The target is a phage-related protein from Methanobrevibacter: MSNNYLPKKLEIKYSHQIDGTKSIKLLNGTLLVNNPNPELIDINQIDEEKWIEFWDAVEKIGLWDLEEVYESCTLDGGFTWKIEIEYGNREINSYGANMEPKIIMGDKVYSVLEELYKSIEELISLD

The starting binder is: SFRERVRRVGERSVENARDEEEADEGLARAVEELLRRGIPKDEVAGVLWHALYYGRRLLAEANQ

Nothing here is measured in an assay; every structure and every effect on binding is a model's prediction.

Problem: V44, in the binder's third helix, rests against target L40. Does V44I improve recognition of the target?

Solution: No, predicted recognition is about the same. Isoleucine meets the same L40, so its extra carbon seems to add little. The starting design stays.

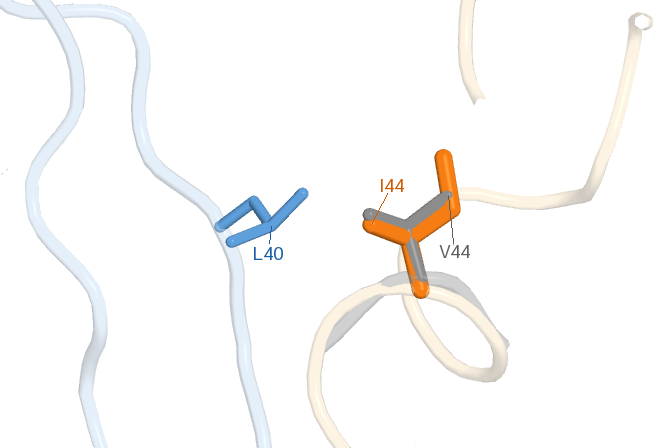
Binder edit V44I, with the old side chain in gray, the new one in orange and target L40 in blue. In every panel, a dashed line is a polar contact in that particular model; the text follows the consensus of the predictions, so the two can differ.

Problem: A28, in the binder's second helix, only grazes target N28. How does A28R affect the favourability of binding?

Solution: Predicted favourability goes down. The mutant cannot be placed reliably on the target, so no contacts explain the loss, though arginine may be too long for this spot.

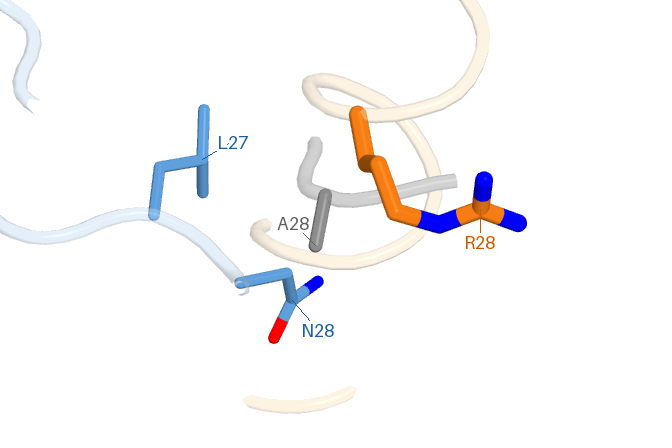
Binder edit A28R beside target L27 and N28.

Problem: Binder L27, in helix 2, lies against the target's own L27, while binder G46, in helix 3, hardly reaches target P38. Would you estimate that L27I+G46F strengthens, weakens or preserves binding?

Solution: It weakens binding, by the model's estimate. The bound arrangement is uncertain, and either the reshaped side chain at 27 or the new ring at 46 could be responsible.

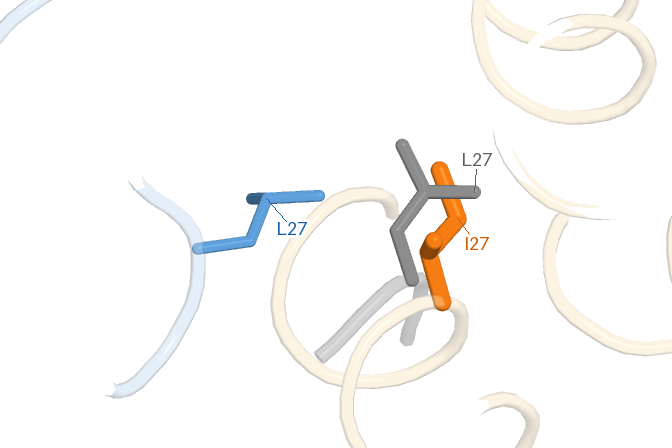
Binder edit L27I beside target L27.

Problem: Binder E20, in helix 2, sits near the like charge of target E84, and binder K41, in helix 3, leans on target L40. Does E20Y+K41I undermine the best design so far?

Solution: Yes, predicted binding suffers badly, and no dependable complex emerges. Any relief from removing the repulsion is apparently outweighed, but the two edits cannot be separated.

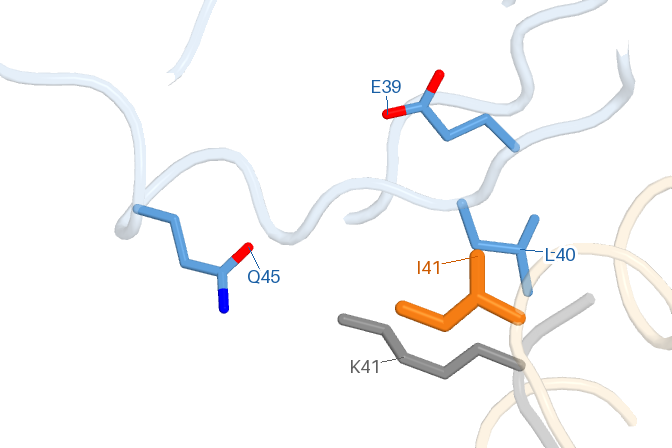
Binder edit K41I with target E39, L40 and Q45.

Problem: Binder W49, in helix 3, covers target S23, L32, V33, N34 and P38 and hydrogen-bonds to the V33 backbone. Binder L27 meets target L27. Assume L27F+W49V is introduced. Is binding predicted to drop?

Solution: Yes, it is predicted to drop steeply, with no trustworthy placement. Losing tryptophan's broad surface with nothing to compensate may matter, as may crowding by phenylalanine.

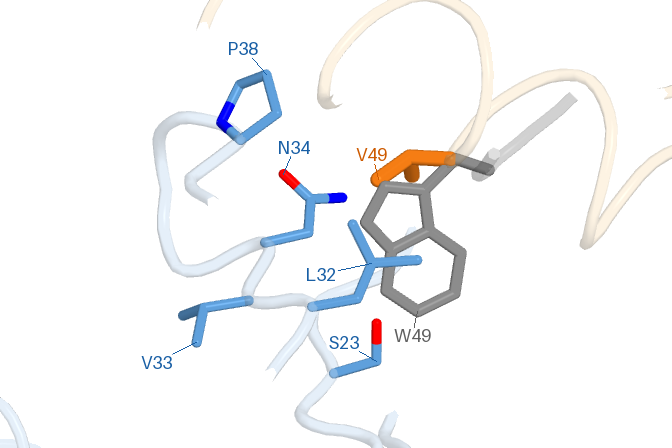
Binder edit W49V with target S23, L32, V33, N34 and P38.

Problem: Binder V31, in helix 2, brushes target L27, T30 and L40, while binder W49 spreads over the strands around target L32. Is the V31D+W49L mutant predicted to bind more strongly?

Solution: No, it is predicted to bind far more weakly, and its position is unresolved. Burying aspartate among leucines is usually costly, and leucine cannot supply tryptophan's hydrogen bond; either could contribute.

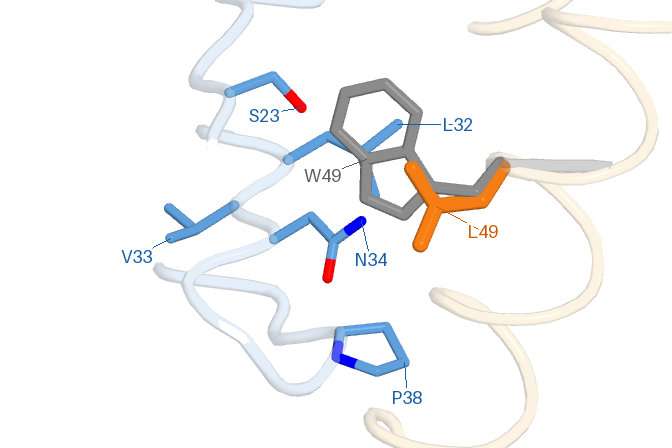
Binder edit W49L, overlaid on the earlier design's pose, with target S23, L32, V33, N34 and P38.

Problem: Binder G46, having no side chain, makes only glancing contact with target P38. Does G46R improve recognition?

Solution: Yes, predicted recognition improves. Arginine lies against target P38, probably using the nonpolar stretch of its side chain to cover the proline ring. G46R is carried forward.

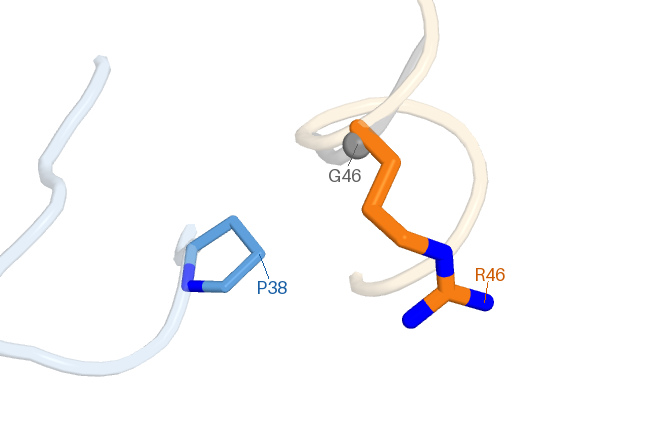
Binder edit G46R beside target P38.

Problem: Binder V31 just reaches target L27, T30 and L40, and binder R56, in helix 3, sits near another positive charge, target K25. How does V31I+R56E affect the favourability of binding?

Solution: Predicted favourability goes up sharply. I31 settles against all three target neighbours. E56 forms a salt bridge with target K13, despite lying near target E11, and binder E20 gains bridges to target K25 and K82. Fuller packing and better charge matching may both help, and both edits are kept.

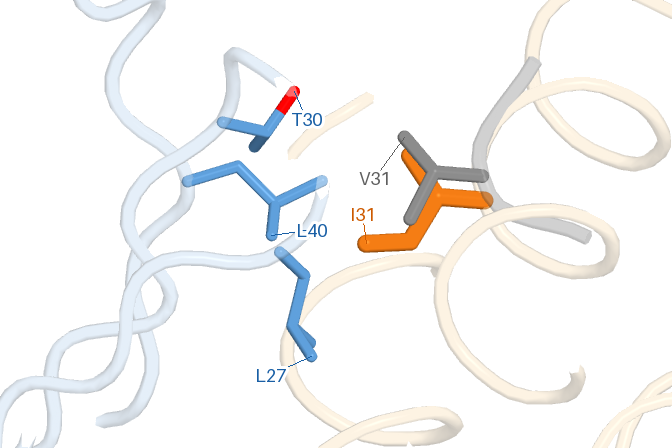
Binder edit V31I with target L27, T30 and L40.

Problem: Binder L52, in helix 3, lies along target K25. What is your estimate: does L52R strengthen, weaken or preserve binding?

Solution: It greatly weakens predicted binding, leaving no reliable bound structure. A plausible cause is that a nonpolar contact gives way to a positive charge beside a lysine.

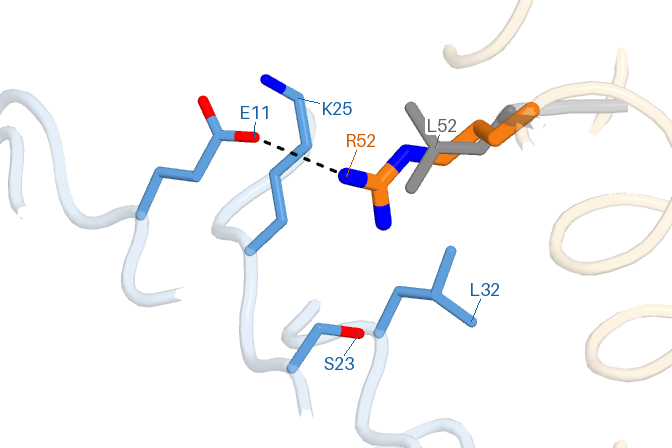
Binder edit L52R with target E11, S23, K25 and L32.

Problem: Binder E56 pairs with target K13 but also sits close to the negative target E11. Does E56Y undermine the best design so far?

Solution: Yes, severely, according to the prediction. Tyrosine hydrogen-bonds to target K25 but gives up the salt bridge, suggesting that the charge pair is worth more than a neutral polar contact.

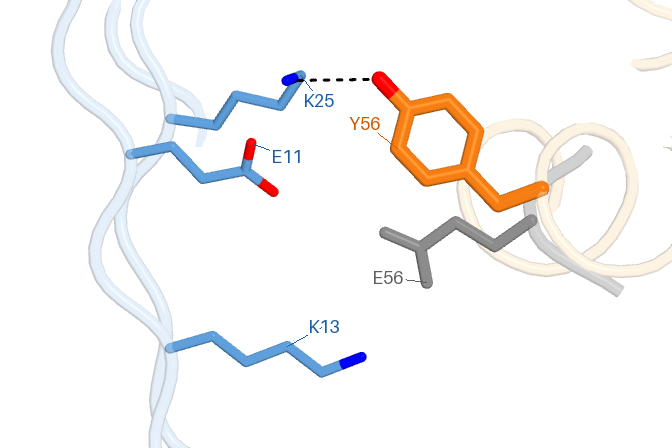
Binder edit E56Y with target E11, K13 and K25.

Problem: Binder E32, in helix 2, hydrogen-bonds to target N28. Suppose E32M is introduced. Is binding predicted to drop?

Solution: Yes, it is predicted to drop. Methionine makes no lasting contact with the target, so the missing hydrogen bond is the likely cost.

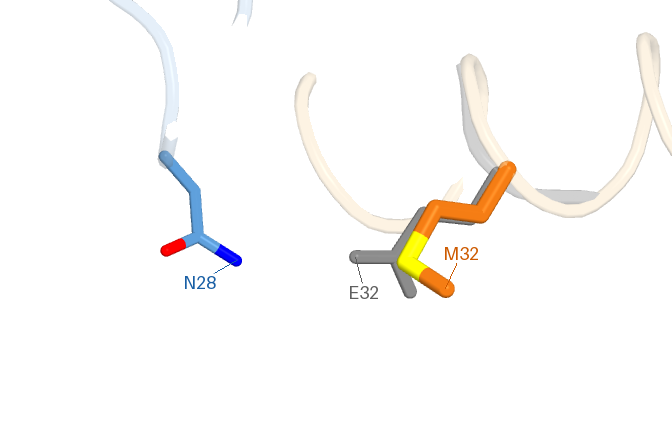
Binder edit E32M beside target N28.

Problem: In helix 3, binder A45 nestles against target P38, E39 and L40, and binder L48 meets target L32. Is the A45L+L48Y mutant predicted to bind more strongly?

Solution: No, its predicted binding is much weaker, with no settled placement. Both edits add bulk where the surfaces already meet, so either may push the helix away.

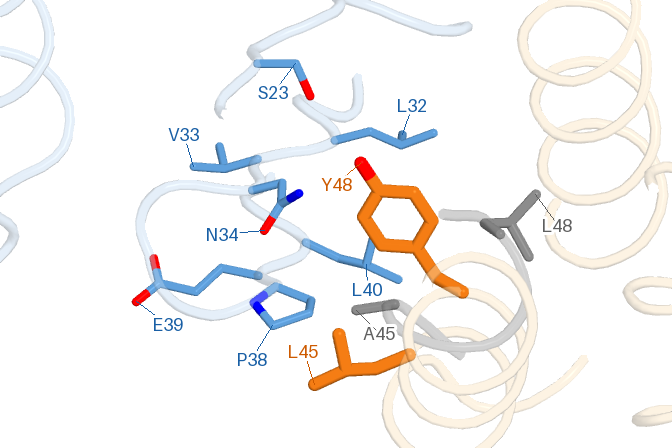
Binder edits A45L+L48Y with target residues including L32, P38, E39 and L40.

Problem: Binder W49 now contacts target T21, S23, N34 and P38, and binder L52 still lies along target K25. Does W49V+L52Y improve recognition?

Solution: Yes, recognition is predicted to improve. V49 touches target L32, N34 and P38, while Y52 rests on target K25 and L32 and hydrogen-bonds to target E11. Binder Y53 now reaches target K13 and T21 and hydrogen-bonds to S23, although binder A28 and K41 loosen their contacts.

Valine may leave room for the two tyrosines to engage. That would fit its different showing alongside L27F, when position 52 holds leucine, but neither edit is isolated. Both are carried forward.

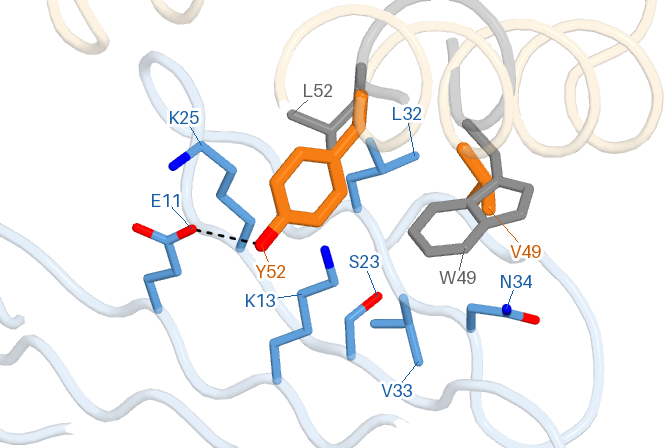
Binder edits W49V+L52Y with target residues including E11, K25, L32 and N34.

Problem: Binder K41 now only skims target L40, while binder A45 remains tucked against target P38, E39 and L40. How does K41M+A45R affect the favourability of binding?

Solution: Computed favourability falls a long way, and the complex is poorly defined. As with A45L, a larger residue at 45 may not fit, though both mutants carry a second edit.

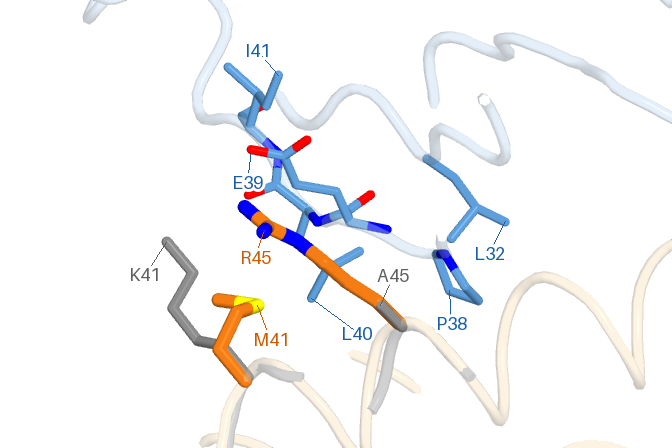
Binder edits K41M+A45R, overlaid on the earlier design's pose, with target L32, P38, E39, L40 and I41.

Problem: Binder V14, in helix 1, has no regular target contact. Binder E56, still near target E11, now bridges target K13 and K82. Would you expect V14K+E56Q to strengthen, weaken or preserve binding?

Solution: It weakens binding greatly, by the model's estimate. Glutamine hydrogen-bonds to target E11 and K13, and binder A28 and L35 gain packing, but the salt bridges from 56 vanish. As with E56Y, the lost charge is the likely cause, although V14K could disturb the binder's fold.

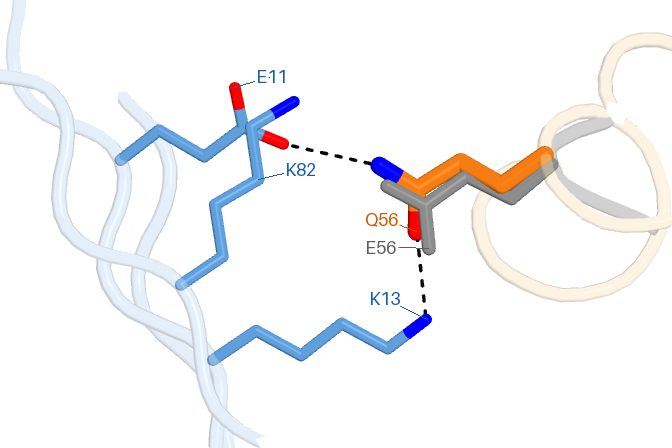
Binder edit E56Q with target E11, K13 and K82.

Problem: Binder A28 lightly touches target L27 and N28. Binder Y52 hydrogen-bonds to target E11 and covers target K25 and L32. Does A28L+Y52R undermine the best design so far?

Solution: Yes, predicted binding declines. L28 meets target N28, and R52 bridges to target E11, but it leaves target L32 and lies against the positive K25. Binder K41 regains target L40, while binder D24, I31 and E32 each give up an interaction. Repulsion at 52 would agree with L52R, though A28L may also shift helix 2.

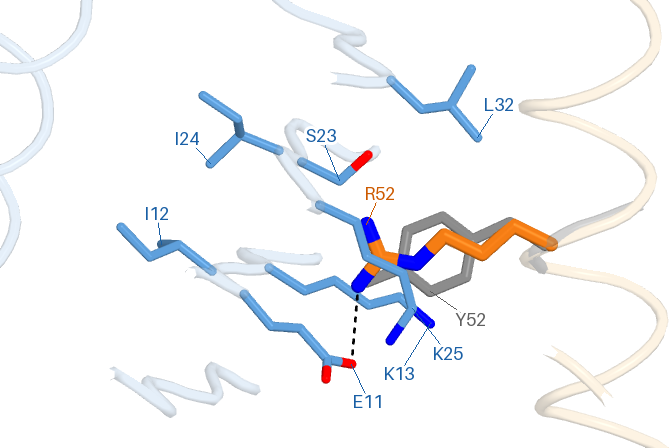
Binder edit Y52R with target residues including E11, K13, K25 and L32.

Problem: Binder V49 sits against target L32, N34 and P38, and binder A28 grazes target L27 and N28. Assume A28G+V49K is introduced. Is binding predicted to drop?

Solution: Yes, a large drop is predicted. K49 keeps target P38 and hydrogen-bonds to target N34, but neither it nor binder Y52 covers target L32, and binder E32 loses its hydrogen bond. A charge probably suits this nonpolar patch poorly, and glycine may also loosen helix 2.

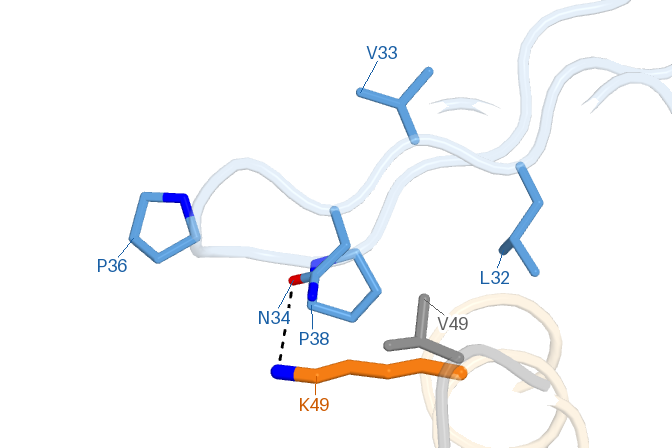
Binder edit V49K with target L32, V33, N34, P36 and P38.

Problem: Binder V49 touches target L32, N34 and P38, one helical turn from binder Y52 and Y53. Is the V49F mutant predicted to bind more strongly?

Solution: No, it is predicted to bind far more weakly. Phenylalanine keeps target N34 and P38 but misses L32. Binder Y53 loses its packing against target S23 and its hydrogen bond to N34, and renewed contacts from binder A28 and K41 do not compensate. With both tyrosines engaged, a ring at 49 seems to get in the way.

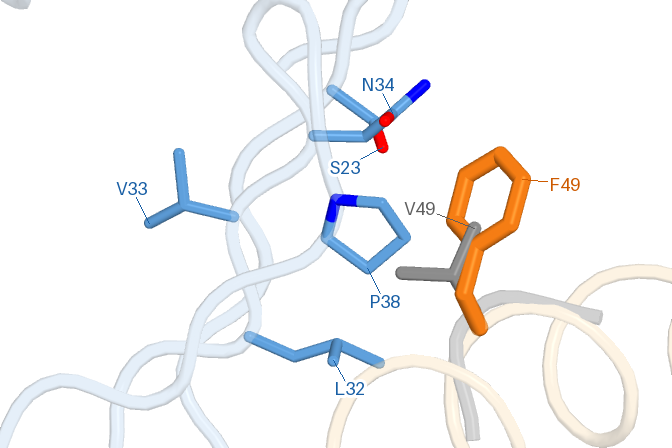
Binder edit V49F with target S23, L32, V33, N34 and P38.

The best design overall carries V31I+G46R+W49V+L52Y+R56E, has a confidently modelled interface and is predicted to bind far better than the start. Its sequence is: SFRERVRRVGERSVENARDEEEADEGLARAIEELLRRGIPKDEVARVLVHAYYYGERLLAEANQ

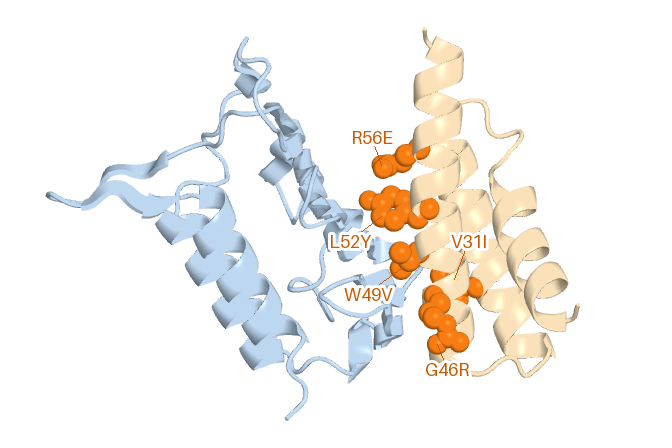
The final complex, with the target in pale blue, the binder in pale orange and side chains that differ from the start as orange spheres.

What, then, does this target want? The predictions favour a binder whose second and third helices cover target L27, L32, P38 and L40 with closely fitting side chains. Binder L27, I31, V44, A45, L48 and V49 supply that nonpolar surface, with R46 adding cover over target P38 and isoleucine serving about as well as valine at 44. A compact residue at 49 is favoured in combination with tyrosines at 52 and 53, which both pack and hydrogen-bond across the target's strands.

Around this core, the predictions favour acidic binder residues: E20, D24 and especially E56 to pair with target K82, K25 and K13, and E32 to hydrogen-bond with target N28. On the binder, they argue against arginine at 28 or 52, a neutral residue at 56, methionine at 32, and phenylalanine at 49 once Y52 is present. With less certainty, because those edits come in pairs, they also argue against bulk at 45 and charge at 31 or 49.